Designing a minibinder against a PD(D/E)XK endonuclease domain

A methionine near the end of a target helix sits at the heart of this site, with four side chains of the starting binder gathered around it. The target is a PD(D/E)XK endonuclease domain-containing protein, and the binder is a helical miniprotein of 70 residues. Nothing here has been tested at the bench: all structures and effects on binding are computed.

Target sequence: MAHETAKVGAVSEQLAVAILMANGWDVNIPVAVEAYDLIAEDPEDKRLKRIQVKTVKVRKDAGNKGQLVIKGVKSSGKVYTEDEAHYLAGLYGTYLFLVPNTGQTEYAAKDATQACKKWRTLTLDKRN

Starting binder: MKVKIEQVKEAVLRIARERFPDDYEAVKKLVERGIDDKDIDEIRKFPRNLARLLNAYRILRSADKKGELQ

This is the structural model for those sequences.
């Protein structure tokens, strides 16, 4: 299937495309290598970045209630190595948190306010 | 956190207006008509980055109709 339109039904990945483009990124390379493996040109340095899209998880346990977590692991449980991804992009509603991949199993922020300070944050609704 | 398809539509139109002004009227007409699978060949005629965005929107609209936009 050579055409990107045929296949990848991952809603989170299509939302990430829209958010990236709303923030000046160009998604120039079709997602052909893996269904969730975006390659896009970063407007800050004009370099191509490999991006793995993850849905942000919100912890519910009493000690960490509300903590935002982005998993840095594949379905196998193994980490994405730095060669496999530049960013783990955490989708949180219409926000996309770009977390530099440092080979960790997870990345966390106390809440959305800390996440926005901690990580480069893109929004679908670019600031007015 | 739920995303409403209207938020995506508004973003697509804004991106087209700001980044692809020569294509904006055609994009607006297509989007307001309602993009679906019959429009794939028309989408491919736009500049590559814009076509990728329009295709993402087409897929998201389909997901929304199935109750799968989460």
């Amino acid at each position: 299937m050579a055409h990107e339109t045929a296949k990848v039904g991952a809603v989170s990945e299509q939302l990430a495309v829209a958010i990236l483009m709303a923030n000046g990124w160009d998604v120039n390379i079709p997602v052909a290598v893996e269904a969730y493996d975006l390659i896009a040109e970063d407007p800050e340095d004009k370099r191509l970045k490999r991006i793995q899209v993850k849905t942000v998880k919100v912890r519910k346990d009493a000690g960490n209630k509300g903590q935002l977590v982005i998993k840095g692991v594949k379905s196998s449980g193994k980490v994405y190595t730095e060669d496999e991804a530049h960013y783990l992009a955490g989708l949180y509603g219409t926000y996309l948190f770009l977390v530099p991949n440092t080979g960790q199993t997870e990345y966390a922020a106390k809440d959305a306010t800390q996440a926005c300070k901690k990580w480069r944050t893109l929004t679908l609704d670019k600031r007015n | 956190m739920k995303v409403k398809i209207e938020q995506v539509k508004e973003a697509v139109l804004r991106i087209a207006r700001e980044r692809f002004p020569d294509d904006y009227e055609a994009v607006k007409k297509l989007v307001e008509r309602g993009i679906d699978d019959k429009d794939i060949d028309e989408i491919r005629k736009f500049p590559r980055n814009l076509a990728r965005l329009l295709n993402a929107y087409r897929i998201l609209r389909s997901a929304d109709k199935k109750g799968e936009l989460q």

That methionine is target M21. The binder meets it and the surrounding surface through helices 1 and 4 and nearby loops. Each trial mutates the incumbent, the best design so far, and is compared with it.

Trial 1 combines V3Q, R14E, I15V and L60M. Binder V3 rests against target L15, G93 and T94, while R14 hydrogen-bonds to the target's L124 backbone. Binder I15 touches target M21 and A22, and L60 covers target V11, Q14 and L15. Predicted affinity is far lower, and the binder cannot be placed reliably. Altering three nonpolar contacts while reversing a charge may be too disruptive, but no single mutation can be blamed.

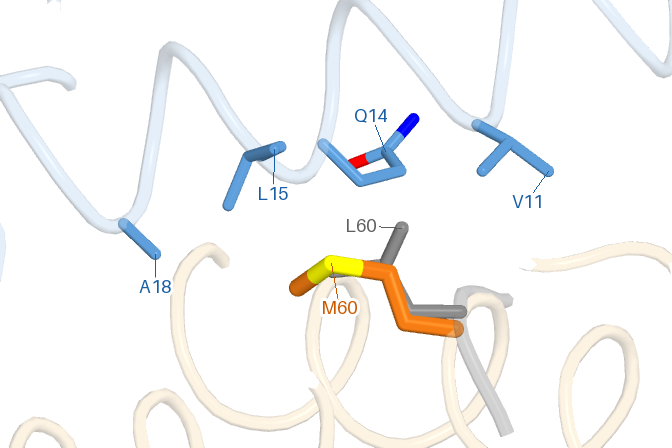
L60M beside target V11, Q14, L15 and A18, with the old side chain gray, the new one orange and target residues blue. Only one of the repeated predictions is pictured each time, with dashes for its possible hydrogen bonds; the description keeps to bonds found in a majority of the models.

Trial 2 makes A56N in helix 4, where the alanine lies against target Q14 and V17. The result is a much lower predicted affinity. Asparagine keeps both neighbors and hydrogen-bonds to Q14, but binder R19 loses target G24 and W25, and F20 loses M21. The larger side chain probably shifts the binder, costing more than the new bond repays.

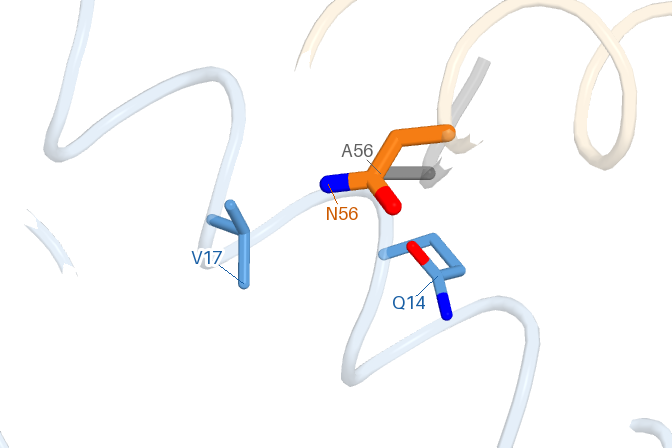
A56N with target Q14 and V17.

Trial 3 tests R19Q. This helix 1 arginine forms a salt bridge with target D26, touches G24 and hydrogen-bonds to the backbone of M21 and W25. Predicted affinity is about the same, and the incumbent stays. Of those contacts, glutamine retains only the M21 bond, while binder M1 gains target Y95. The salt bridge appears dispensable, perhaps because water competes for these charges.

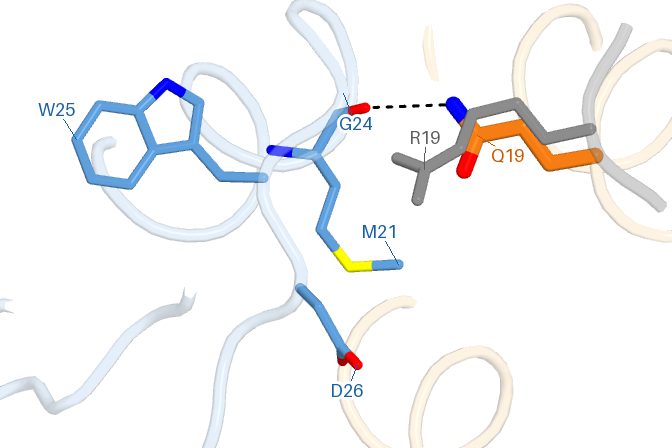
R19Q with target M21, G24, W25 and D26.

In trial 4, L69V shortens a residue in the binder's tail that grazes target V11 and L15. Predicted affinity comes out lower. Valine brushes only V11, suggesting that even leucine's light cover of this nonpolar patch is useful.

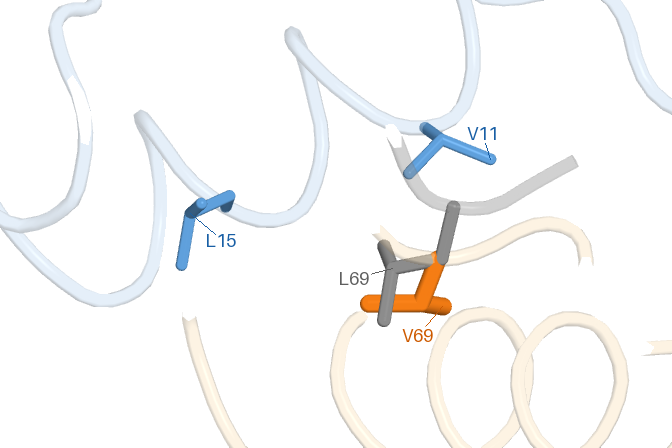
L69V with target V11 and L15.

Trial 5 makes R19Y, replacing the arginine that engages target M21, G24, W25 and D26. Predicted affinity is far lower. Tyrosine merely skims target M21, G24 and K126; binder M1 gains Y95 and A56 loses V17. Since glutamine is tolerated, lost charge is an unlikely explanation alone. The rigid ring probably fits poorly and cannot preserve the M21 backbone bond.

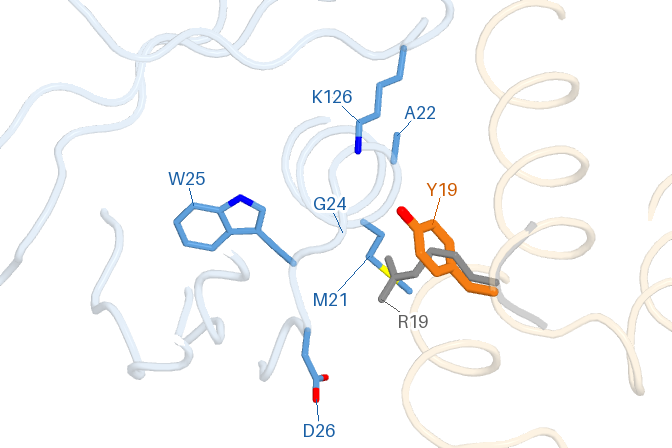
R19Y with target M21, A22, G24, W25, D26 and K126.

Trial 6 brings together F20L, R52L, L53F and R58D. Binder F20 touches target M21, R52 bonds to Q14 and touches V17, L53 contacts A18 and M21, and R58 has no lasting partner. The combination has much lower predicted affinity. Binder L20 leaves the target, L52 moves to V27, F53 adds A22, and D58 remains unpaired. R19 also loses its backbone bonds. Disturbed packing around M21 is plausible, though the mutations are not separated.

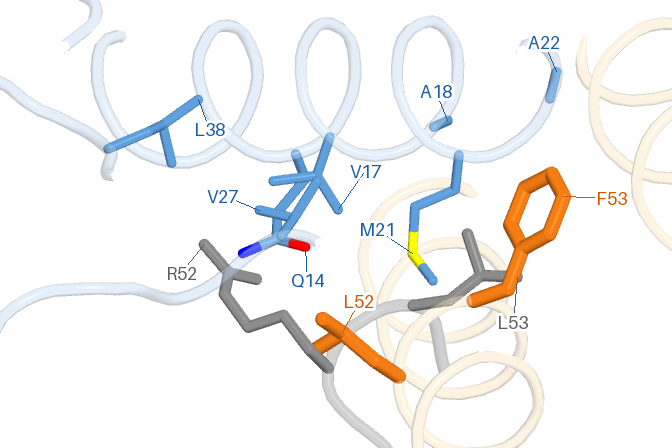
R52L and L53F with target Q14, V17, A18, M21, A22, V27 and L38.

Trial 7, A56G, removes the methyl group facing target Q14 and V17. Predicted affinity is essentially unchanged, so alanine remains. Glycine makes only a glancing contact with Q14. Taken with the asparagine result, this suggests that smallness matters more here than the contact itself.

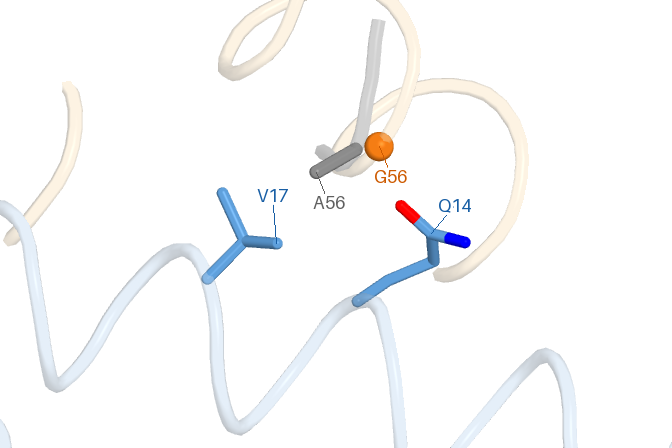
A56G with target Q14 and V17.

Trial 8 introduces A11V, R14F, R44F and L60F. Binder A11 touches target L124, R14 bonds to its backbone, R44 has no regular partner, and L60 covers target V11, Q14 and L15. Predicted affinity is far lower, with no trustworthy bound arrangement. The added nonpolar bulk may crowd the interface, but the cause is unresolved.

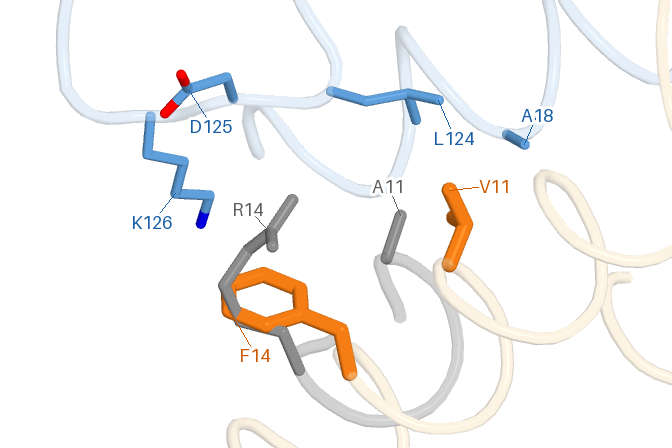
R14F and A11V with target A18, L124, D125 and K126.

Trial 9 makes M1L at the binder's N-terminus, where methionine lies on target Y92 and G93. Predicted affinity is higher, and this design becomes the incumbent. Leucine settles elsewhere, against target V11, S12, L15 and L91, while binder V3 loses G93. The branched side chain likely buries more nonpolar surface in this largely hydrophobic spot.

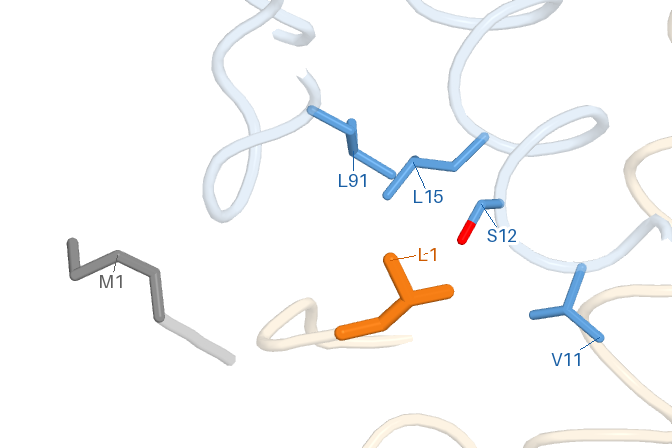
M1L with target V11, S12, L15 and L91, the old binder overlaid on the new pose.

Trial 10 tests L60F alone, replacing the leucine over target V11, Q14 and L15. Predicted affinity is much lower. Phenylalanine keeps V11 and L15 but loses Q14. Binder L1 trades target V11 and L91 for Y92 and G93, A56 loses V17, and R52 gains a bond to the V27 backbone. This particular ring seems to unsettle the neighboring packing.

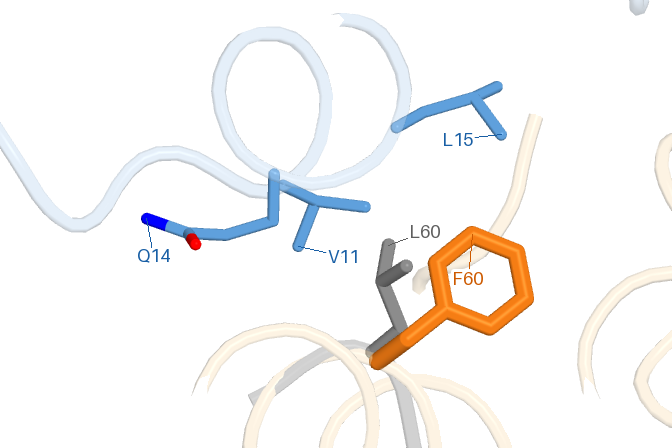
L60F with target V11, Q14 and L15.

Trial 11 combines L1F, E18R, N49D and A63Y. Binder L1 contacts target V11, S12, L15 and L91; E18 has no stable partner; N49 hydrogen-bonds to D26; and A63 touches V11. Together they give far lower predicted affinity. Binder F1 shifts to target Y92 and G93, and D49 puts a negative charge beside D26. Binder R18 bonds to the K126 and R127 backbone, while Y63 spans target K7, A10 and V11. Charge repulsion and the lost L1 packing may outweigh these gains, though neither is isolated.

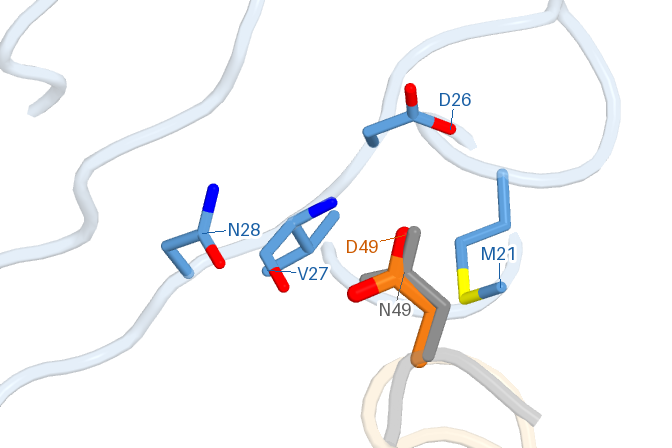
N49D with target M21, D26, V27 and N28.

Trial 12 makes K2G, K29R, E32D and N49Q. Binder K2 grazes target G93 and T94, K29 and E32 in helix 2 make no sustained contact, and N49 bonds to D26. With higher predicted affinity, all four mutations pass into the incumbent. Binder Q49 touches target D26 and V27 and bonds to the V27 backbone. G2 brushes G93, while R29 and D32 stay clear. Binder V3 regains G93, and R14 loses its L124 bond. Glutamine's longer reach could explain the gain, but the credit belongs to the set.

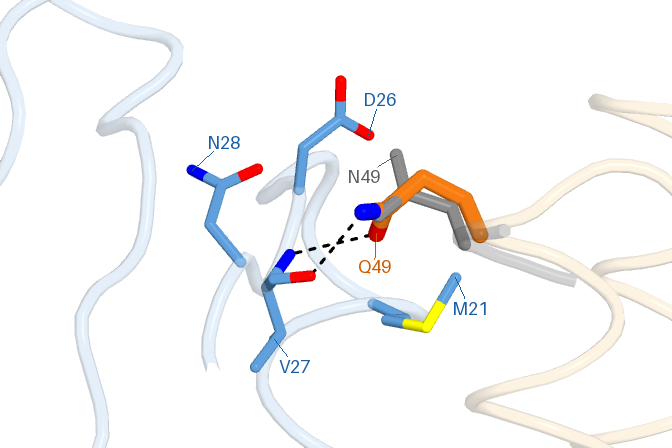
N49Q with target M21, D26, V27 and N28.

Trial 13 substitutes L60W over target V11, Q14 and L15. Predicted affinity hardly moves, and leucine stays. Tryptophan holds only V11. Binder L1 loses target L91 but gains Y92 and G93, and R14 recovers its L124 bond. Size alone therefore cannot explain the phenylalanine result, and the contacts do not clearly account for the difference, especially as the incumbent has changed.

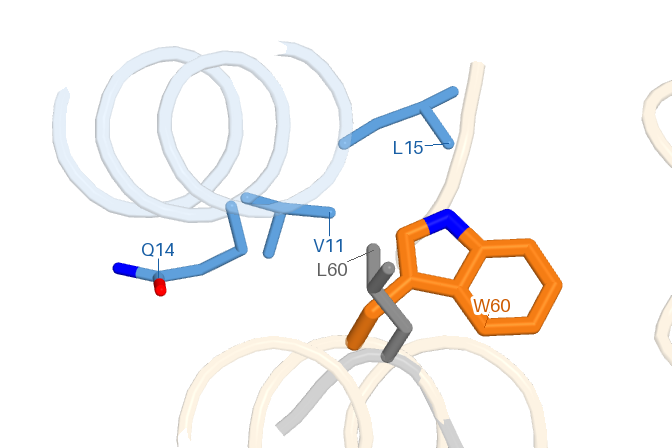
L60W with target V11, Q14 and L15.

Trial 14, D22N, neutralizes a helix 2 residue with no persistent target contact. Predicted affinity is higher, and the mutation is carried forward. Asparagine also stays off the target, although binder R14 gains contact with target D125. An indirect effect on charge or helix shape is possible; the contacts offer little explanation.

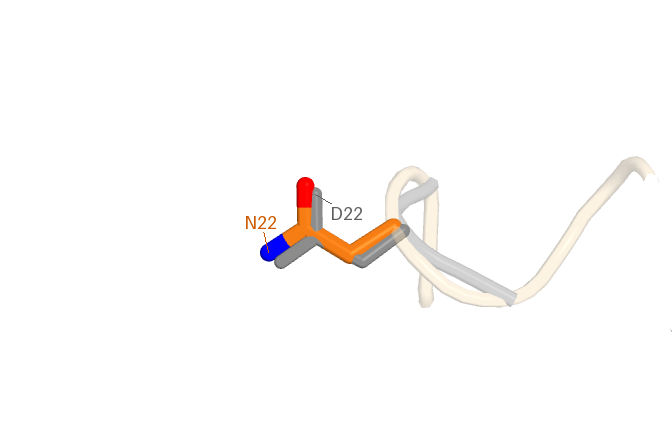
D22N, with no target residue near enough to be drawn.

Trial 15 places A56K at the alanine against target Q14 and V17. Much lower predicted affinity follows, and the model finds no dependable placement. Lysine is probably too long for this close approach and costly to bury, consistent with the other position 56 variants.

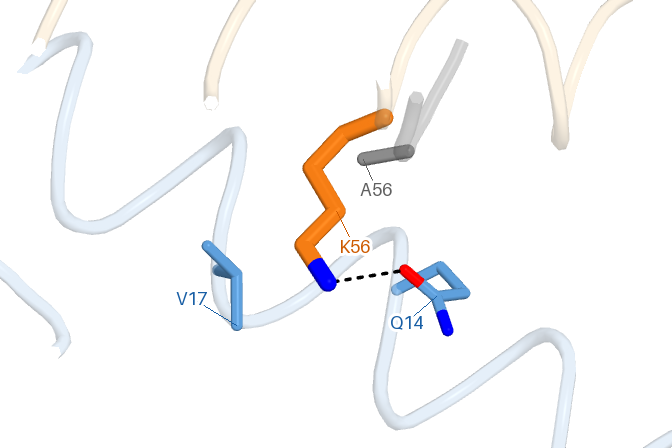
A56K with target Q14 and V17.

Trial 16, R29K, restores the original lysine where arginine has no lasting target contact. Predicted affinity stays level, and the incumbent keeps arginine. Lysine makes no steady contact either, suggesting that K29R contributed little in trial 12.

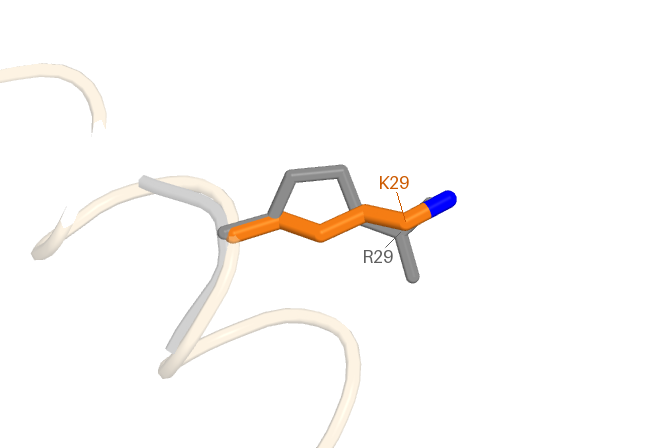
R29K, with no target residue within drawing range.

Trial 17 tests R52L alone. In this incumbent, the arginine touches target V27 and I29 and bonds to the V27 backbone. Predicted affinity is little changed, so arginine is retained. Leucine contacts target V17, V27 and I29, and binder R14 no longer sits close to the like-charged R127. Nonpolar packing may compensate for the lost hydrogen bond.

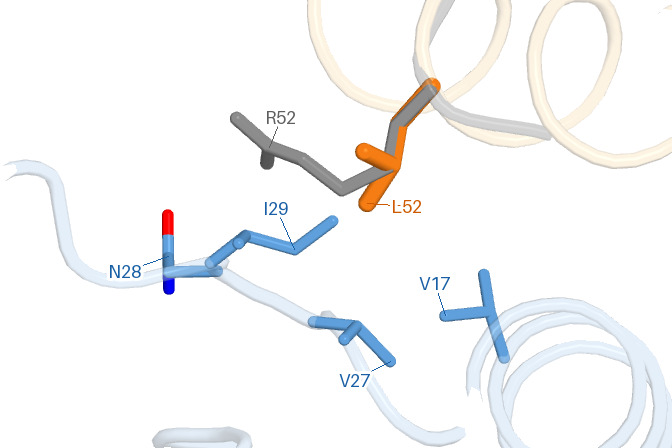
R52L with target V17, V27, N28 and I29.

The best design overall comes from trial 14 and carries M1L, K2G, D22N, K29R, E32D and N49Q. Its predicted affinity is far higher than the starting binder's, and its interface is modelled with confidence.

Final binder: LGVKIEQVKEAVLRIARERFPNDYEAVKRLVDRGIDDKDIDEIRKFPRQLARLLNAYRILRSADKKGELQ

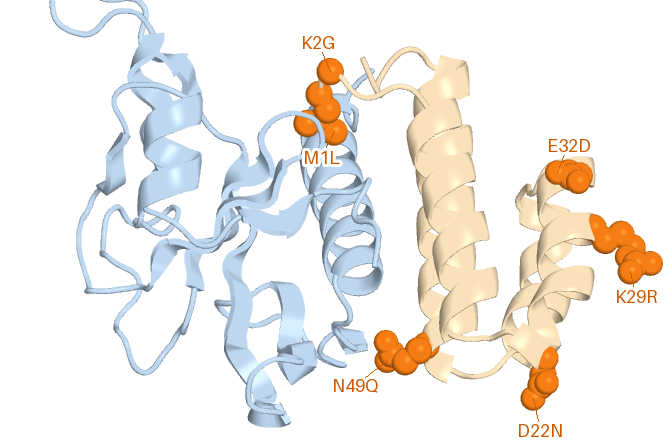
The whole final complex, with the target pale blue, the binder pale orange and side chains that differ from the start as orange spheres.

The predictions favor a closely fitted nonpolar cover for the target helix running from V11 to A22. Binder L1 suits the patch at target V11 and L91, with V3, L60 and L69 covering the surface around L15. Binder I15, F20 and L53 surround M21, though they were changed only in combinations. Position 56 needs a tiny side chain, alanine or glycine.

Toward target D26 and V27, the predictions favor flexible side chains that can bond to backbone: arginine or glutamine at binder position 19 and, less certainly, glutamine at 49. Position 52 accepts arginine or leucine, and neutral asparagine is preferred to aspartate at 22. They argue against larger residues at 56, tyrosine at 19, phenylalanine at 60, shortening L69 and, tentatively, an acidic side chain facing target D26.